# Mutations in an antibody Fv against a bacterial plasmid stabilization system protein

Target, a bacterial plasmid stabilization system protein: MYQVIVLPKALKDLSNLDKSIAKRVTDKLMWLSDKIETINPLALKSNLSGFYKLKIGGYRALYDIDHIKKIIYVHKIGHRKEIYKY

Starting Fv, each chain numbered sequentially: VH: QVQLQQSGAELVKPGASVKISCKASGVTFKYYYINWVKQRPGKGLEWIGQILIDSGSTNYNGKFKGKATLTADKSSSTAYMQLSSLSSEDSAVYFCARLLYIINRQNGIYWGQGTSVTVSS VL: DIQMTQTTSSLSASLGDRVTISCRASQDIYGYLNWYQQKPDGTVKLLIYYATYLNSGVPSRFSGSGSGTDYSLTISNLEQEDIATYFCQQADWGLSTFGGGTKLEIK

The two are predicted to dock like this:
Amino acid sequence: MYQVIVLPKALKDLSNLDKSIAKRVTDKLMWLSDKIETINPLALKSNLSGFYKLKIGGYRALYDIDHIKKIIYVHKIGHRKEIYKY
Amino acid sequence: QVQLQQSGAELVKPGASVKISCKASGVTFKYYYINWVKQRPGKGLEWIGQILIDSGSTNYNGKFKGKATLTADKSSSTAYMQLSSLSSEDSAVYFCARLLYIINRQNGIYWGQGTSVTVSS
Amino acid sequence: DIQMTQTTSSLSASLGDRVTISCRASQDIYGYLNWYQQKPDGTVKLLIYYATYLNSGVPSRFSGSGSGTDYSLTISNLEQEDIATYFCQQADWGLSTFGGGTKLEIK
């Protein structure tokens, strides 16, 4: 089971979400920590190469993985239409 | 293993200030929040605020704005809390802690040993 | 602000007993609740996070339950080392609030 670290930007993103949505995101991150070794993560391309996305309804969490330390780093959380923008 | 080591007990006079420290070891400093908690004798725990050591970013309980100031020294992995205009109500044990409700089951949440502050004439 | 209430301030039980400590929030906290153990020497440990998850190294006789505004910590098969004060904490991504604590003594 991997450790999930919510990085400062993602923590701020969570704090700004409606609490019911934040709970859904939290629950899906708990699921990811348990299942990451058994699933095929959805890789991103181009300027986001090396990152993955987690789908939570209309929301996304962008993350990367340290498989040696068994850590998932969550970088950003937002609506699917907004999360890939700089 | 994460360890939080706090500075020693303080005996101070009313109206003075005190600064207590919390040194973290065994943690990747970059993504590390330190929380501060007050416990008066026979009372429960009160959350004071938190600081991200990497950036110095803070979030305070409104009750402690103006009373507590949180700072950090990234190079030494040390967080500080300054308490100003001390009164008898400030006599308490102060803990630093990594209090995260975040999905970090493997690292857990770690508490320092506490720093006793006694305000007396 | 969210208030956390532990109505039982002190509790006595016998070794081997099963006890339940309650915590009520003033509003829905969506499972963002932790349980802590403070030993008589003042040291504090996390027991349960996100209402139901057992922290690493905590004995399985500890369990958390609840949702919405009502949460509980259950200790089965009490042992001498369980003499402590137990605090709940509402801890979401913003402000945090502790309950008043429940002191557990073994008779």

All structures and mutation effects were inferred computationally; none was measured.

## VL G94L

Applied to the starting binder, VL G94L was predicted to be detrimental to binding. In CDR-L3, Gly94 had made no stable contact, whereas leucine reached target Leu11 and Ser15. Other contacts rearranged: VH Arg105 gained a salt bridge to target Asp34, but VH Ile103 lost target Thr26 and VH Tyr31 lost target Pro8. The added bulk may have disturbed the neighboring loops.

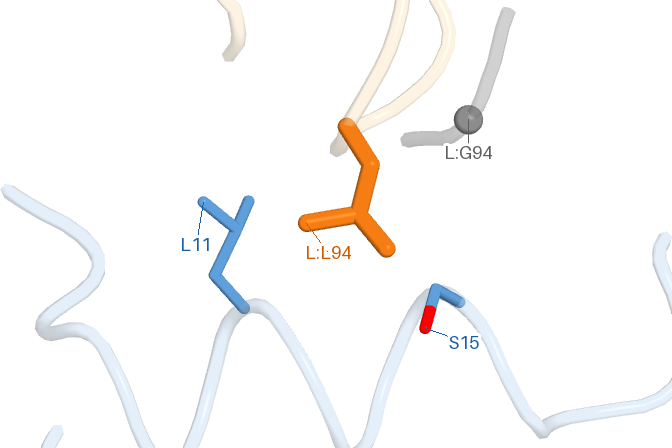
VL G94L beside target Leu11 and Ser15, with the old side chain gray, the new one orange and target residues blue. Dashes in these pictures mark polar contacts in a single prediction; the description keeps to bonds found in a majority of the models.

## VH Y31N+I103F and VL Y32S

Next to the running best, still the starting Fv, this design was predicted to bind far worse. No reliable pose emerged. VH Tyr31 had covered target Leu7 and Pro8, while VH Ile103, in CDR-H3, had packed against target Val4, Thr26, Leu29 and Met30. VL Tyr32 had hydrogen-bonded to target Thr26 and the backbone of Ala22 and Lys23. The loss could not be assigned to one mutation.

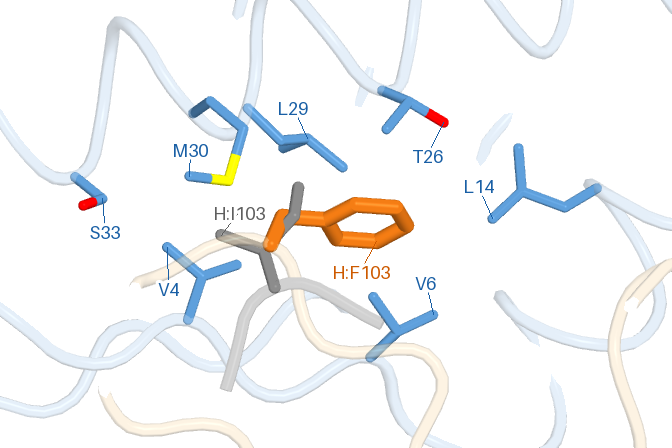
VH I103F among target Val4, Thr26, Leu29 and Met30.

## VH Y33F and VL Y32L+D92N

As far as predicted binding went, this combination was strongly detrimental. The pose shifted, and VH Phe33 kept target Leu11 while adding Pro8. VL Leu32, unable to reproduce the tyrosine's hydrogen bonds, lost stable contact. Neutral VL Asn92 only grazed target Ser15 and Lys19, where aspartate had formed a salt bridge with Lys19. These polar losses were plausible causes, though neither was isolated.

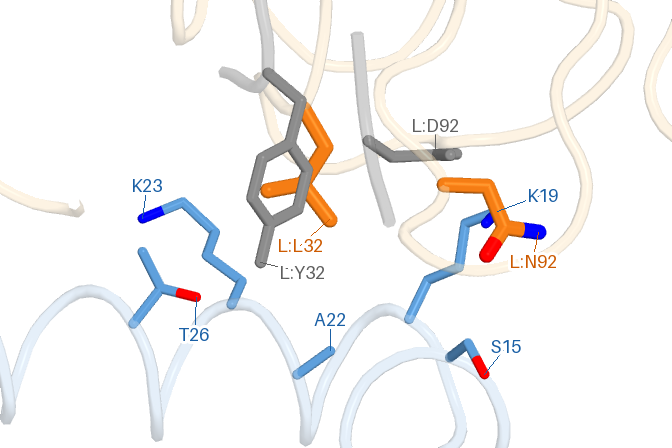
VL Y32L+D92N near target Lys19, Ala22, Lys23 and Thr26.

## VH I103Y+N107V and VL Y32Q

For binding to the target, these mutations were predicted to be highly detrimental. The complex could not be modelled reliably. VH Tyr103 put a large ring at a site that had held isoleucine, VH Val107 could not repeat asparagine's hydrogen bond to target Gln3, and VL Gln32 lacked the ring that had rested on target Thr26. Any of these could have contributed.

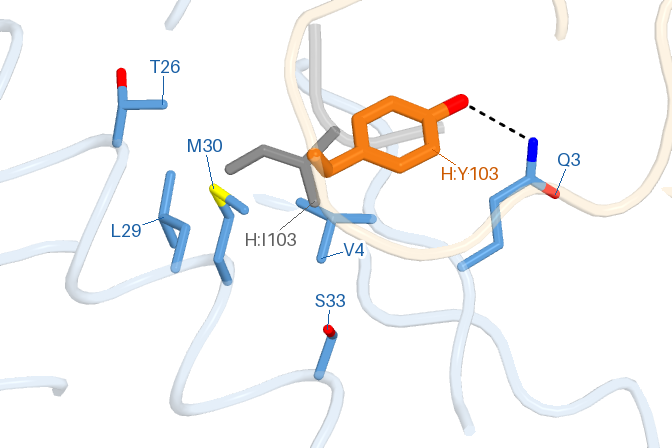
VH I103Y near target Val4, Thr26, Leu29 and Met30.

## VH I103K

Applied alone, VH I103K was predicted to impair binding severely. It left no dependable pose. Isoleucine had occupied a largely nonpolar patch between the target's Val4 strand and the helix bearing Leu29 and Met30, where burying a charge would probably be costly.

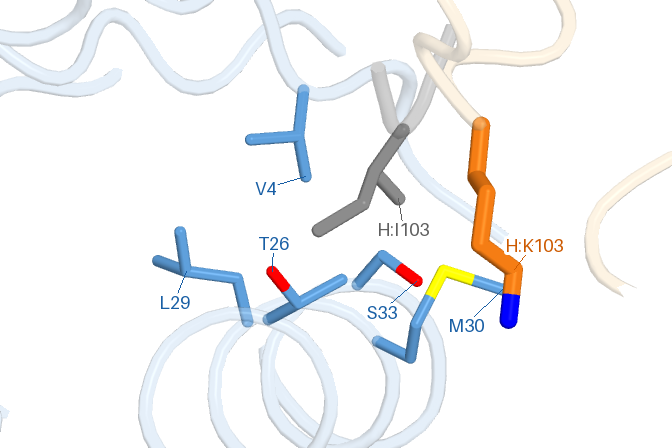
VH I103K laid onto the earlier pose, near target Val4, Thr26, Leu29 and Met30.

## VH R105S and VL Y53K+W93F

Next to the running best, this design was expected to bind worse. In a shifted pose, VH Ser105 only brushed target Gln3, whereas arginine had lain against Met1. VL Lys53 lost the tyrosine's contact with target Met30. VL Phe93 retained target Ser15 but not the tryptophan's contacts with Leu11, Leu14 and Ala22. The individual effects remained unresolved.

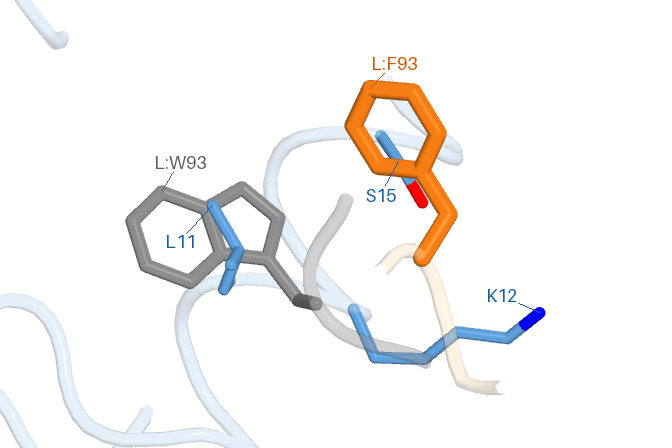
VL W93F near target Leu11, Lys12 and Ser15, with the old binder laid onto the new pose.

## VL Y53S

As far as modelled binding went, VL Y53S was detrimental. Serine in CDR-L2 did not reach target Met30, and the pose shifted. VH Asn104 picked up Met30, but VL Tyr32 lost its hydrogen bond to the target Ala22 backbone. Since lysine had also lost contact here, the aromatic ring appeared to suit the methionine.

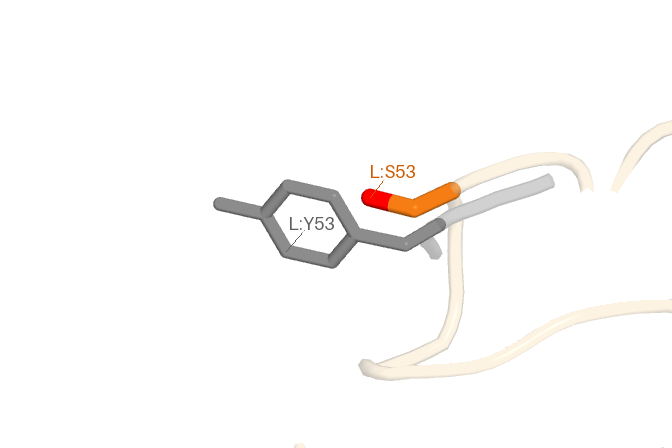
VL Y53S, with the old binder laid onto the new pose and no target residue near enough to draw.

## VL D92I

For binding, VL D92I was predicted to be strongly detrimental. No trustworthy pose remained. A hydrocarbon side chain could not replace the CDR-L3 salt bridge to target Lys19, suggesting that this charge pair helped anchor the Fv.

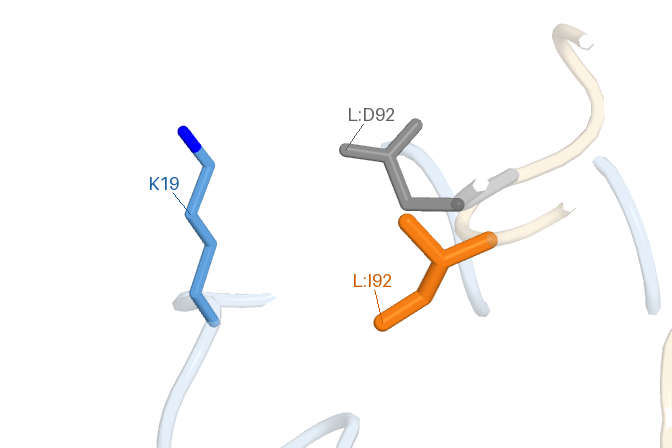
VL D92I beside target Lys19.

## VH N104R

Applied to this binder, VH N104R was predicted to be roughly neutral, and it was not retained. Asparagine had hydrogen-bonded to target Gln3, which arginine scarcely touched. VH Ile102 gained Gln3 and VL Trp93 gained a hydrogen bond to target Thr26, while VH Ile103 lost Thr26. The original hydrogen bond seemed dispensable or compensated.

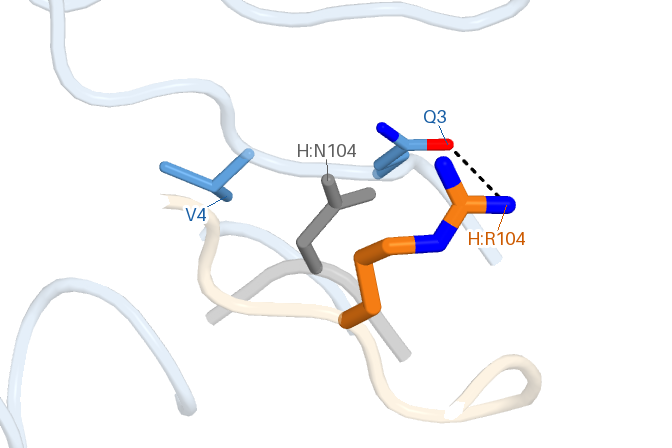
VH N104R beside target Gln3 and Val4.

## VL D92E

Next to the running best, the VL D92E variant was predicted to bind worse. Glutamate preserved the salt bridge to target Lys19, although VH Asn104 lost its hydrogen bond to target Gln3. The milder penalty than with isoleucine suggested that charge mattered, with the shorter aspartate perhaps setting a better spacing.

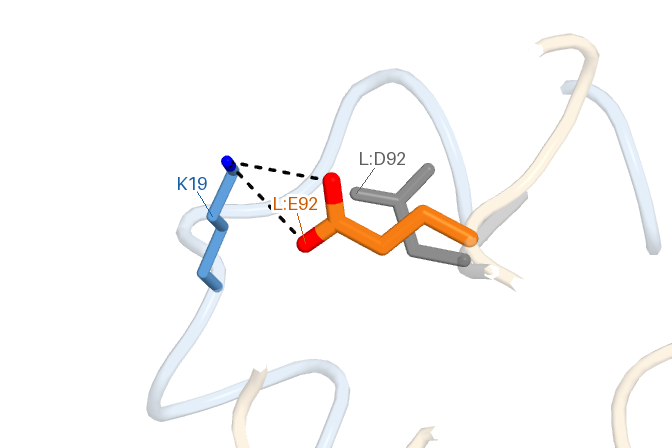
VL D92E beside target Lys19.

## VH I103K+R105L and VL Y50R

As far as computed binding went, this combination was severely detrimental. Its pose was unreliable. VH Arg105 had contacted target Met1, and VL Tyr50 had packed against target Thr26 and Met30 while hydrogen-bonding to Asp27. Because VH I103K alone had caused a large decline, little could be inferred about its companions.

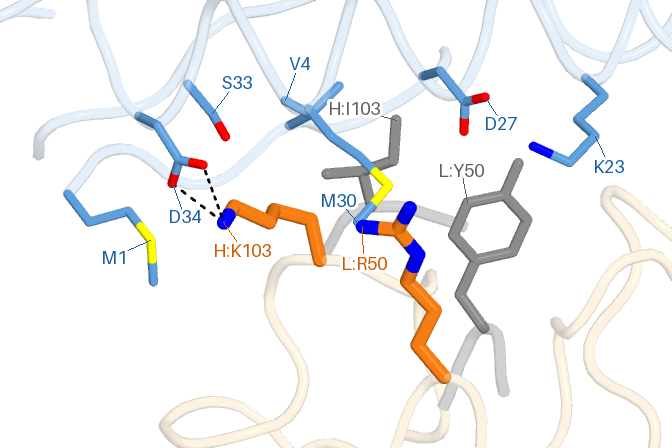
VH I103K and VL Y50R near target Val4, Lys23, Asp27 and Met30.

## VH L52Y

For binding to the target, VH L52Y was predicted to be detrimental. Both side chains at this CDR-H2 position contacted target Pro8, but VH Tyr31 lost that proline in the variant. The larger ring may have crowded out its neighbor.

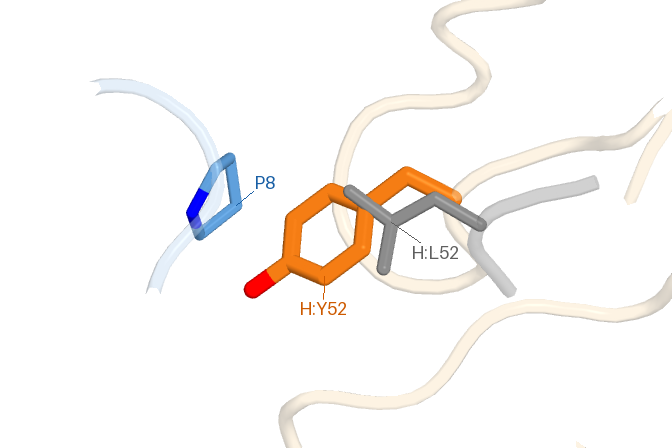
VH L52Y beside target Pro8.

## VH N107D

Applied to this binder, VH N107D was predicted to be beneficial, and it became the running best. In CDR-H3, aspartate only skimmed target Gln3, to which asparagine had hydrogen-bonded. VL Tyr53 gained target Met1, while VH Tyr33 lost target Leu11 and VH Asn104 lost its Gln3 hydrogen bond. These contacts did not explain the gain, though added negative charge might have suited the lysine-rich target.

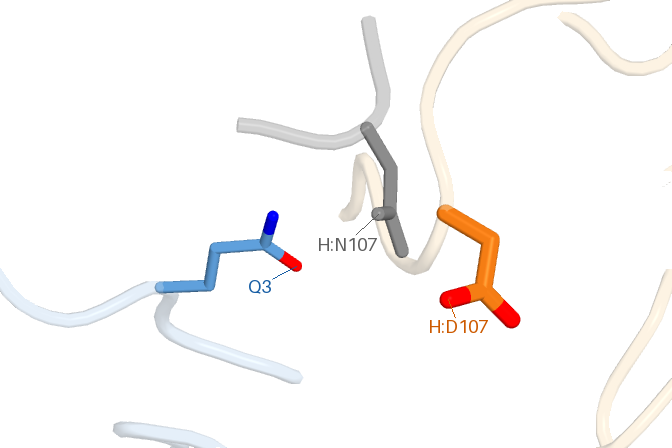
VH N107D beside target Gln3.

## VH L100I and VL G31D+W93F

Next to the running best, this design was predicted to bind better, and all three mutations were carried forward. VH Ile100 reached target Ile5 and VL Asp31 formed a salt bridge with target Lys23, both from positions that had lacked stable contacts. VL Phe93 kept target Leu11, Leu14 and Ser15 but gave up Lys19 and Ala22. The pose shifted, and VH Tyr101 gained backbone hydrogen bonding with target Val6. This design alone could not apportion the credit.

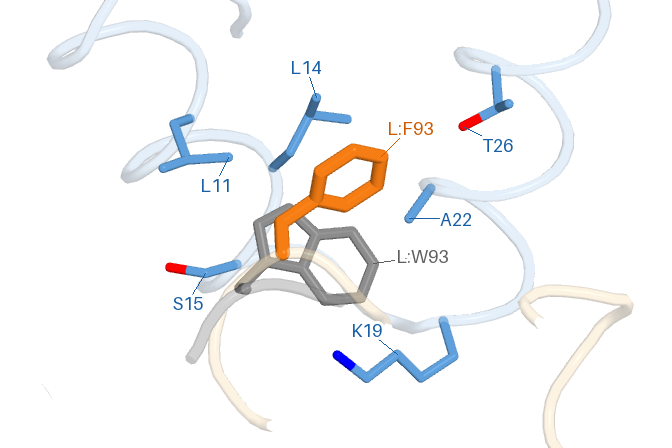
VL W93F among target Leu11, Leu14, Ser15, Lys19 and Ala22.

## VL F93W

As far as predicted binding went, the reversion VL F93W was detrimental. Tryptophan kept target Leu11, Leu14 and Ser15 and added Val6, so lost contacts did not explain the result. The smaller ring may simply have fitted this pose better. Phe93 was retained, having proved favorable in this background despite its earlier appearance in an unfavorable combination.

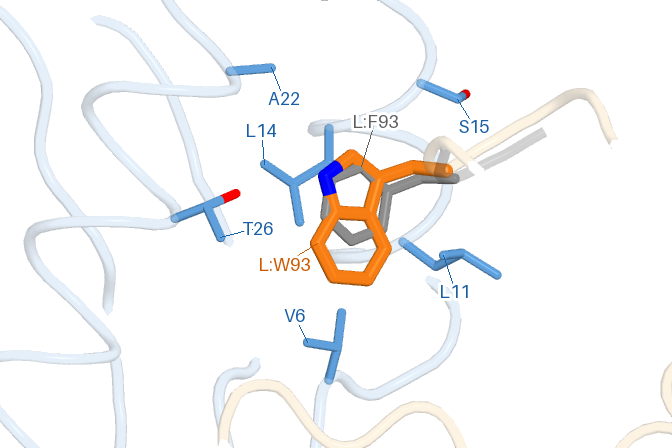
VL F93W among target Val6, Leu11, Leu14 and Ser15.

## VH I100L

For binding, the reversion VH I100L was predicted to be detrimental. Leucine lost the contact with target Ile5. Because the two side chains are isomers, shape was the likely cause: β-branched isoleucine may have packed better and favored an extended CDR-H3 backbone beside the target strand. Ile100 was retained.

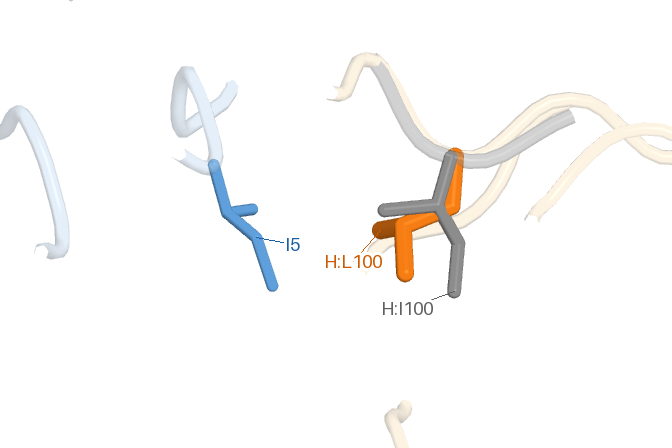
VH I100L beside target Ile5.

## The resulting Fv and the target's preferences

The best design carried VH L100I+N107D and VL G31D+W93F. It was predicted to bind far better than the starting Fv, with a confidently modelled interface.

Final sequence: VH: QVQLQQSGAELVKPGASVKISCKASGVTFKYYYINWVKQRPGKGLEWIGQILIDSGSTNYNGKFKGKATLTADKSSSTAYMQLSSLSSEDSAVYFCARLIYIINRQDGIYWGQGTSVTVSS VL: DIQMTQTTSSLSASLGDRVTISCRASQDIYDYLNWYQQKPDGTVKLLIYYATYLNSGVPSRFSGSGSGTDYSLTISNLEQEDIATYFCQQADFGLSTFGGGTKLEIK

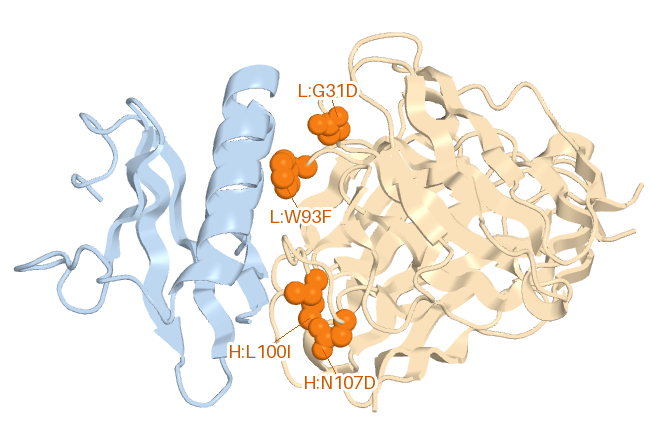
The final complex, with the target pale blue, the binder pale orange and side chains that differ from the start as orange spheres.

The predictions favored a CDR-H3 lying along the target's N-terminal strand, with VH Tyr101 and Ile103 pairing backbone to backbone with target Val6 and Val4. Branched hydrophobic side chains suited this region: VH Ile100 against target Ile5, and VH Ile103 against target Val4, Val6, Thr26, Leu29 and Met30. Aspartate was preferred to asparagine at VH position 107, for unclear reasons.

On the target's helices, the models favored aromatic and acidic residues. VL Phe93 covered target Leu11, Leu14 and Ser15, and VL Tyr53 covered target Met30. VL Tyr32 and Tyr50 combined packing with hydrogen bonds around target Lys23, Thr26 and Asp27, although both were replaced only in combinations. VL Asp92 paired with target Lys19 and VL Asp31 with target Lys23, the latter never being tested alone.

The predictions argued against lysine at VH position 103, removing the ring at VL position 53, and neutralizing or lengthening VL Asp92. They also disfavored extra bulk at VH position 52, at VL position 94 and, in the final background, at VL position 93, even when that bulk added contacts.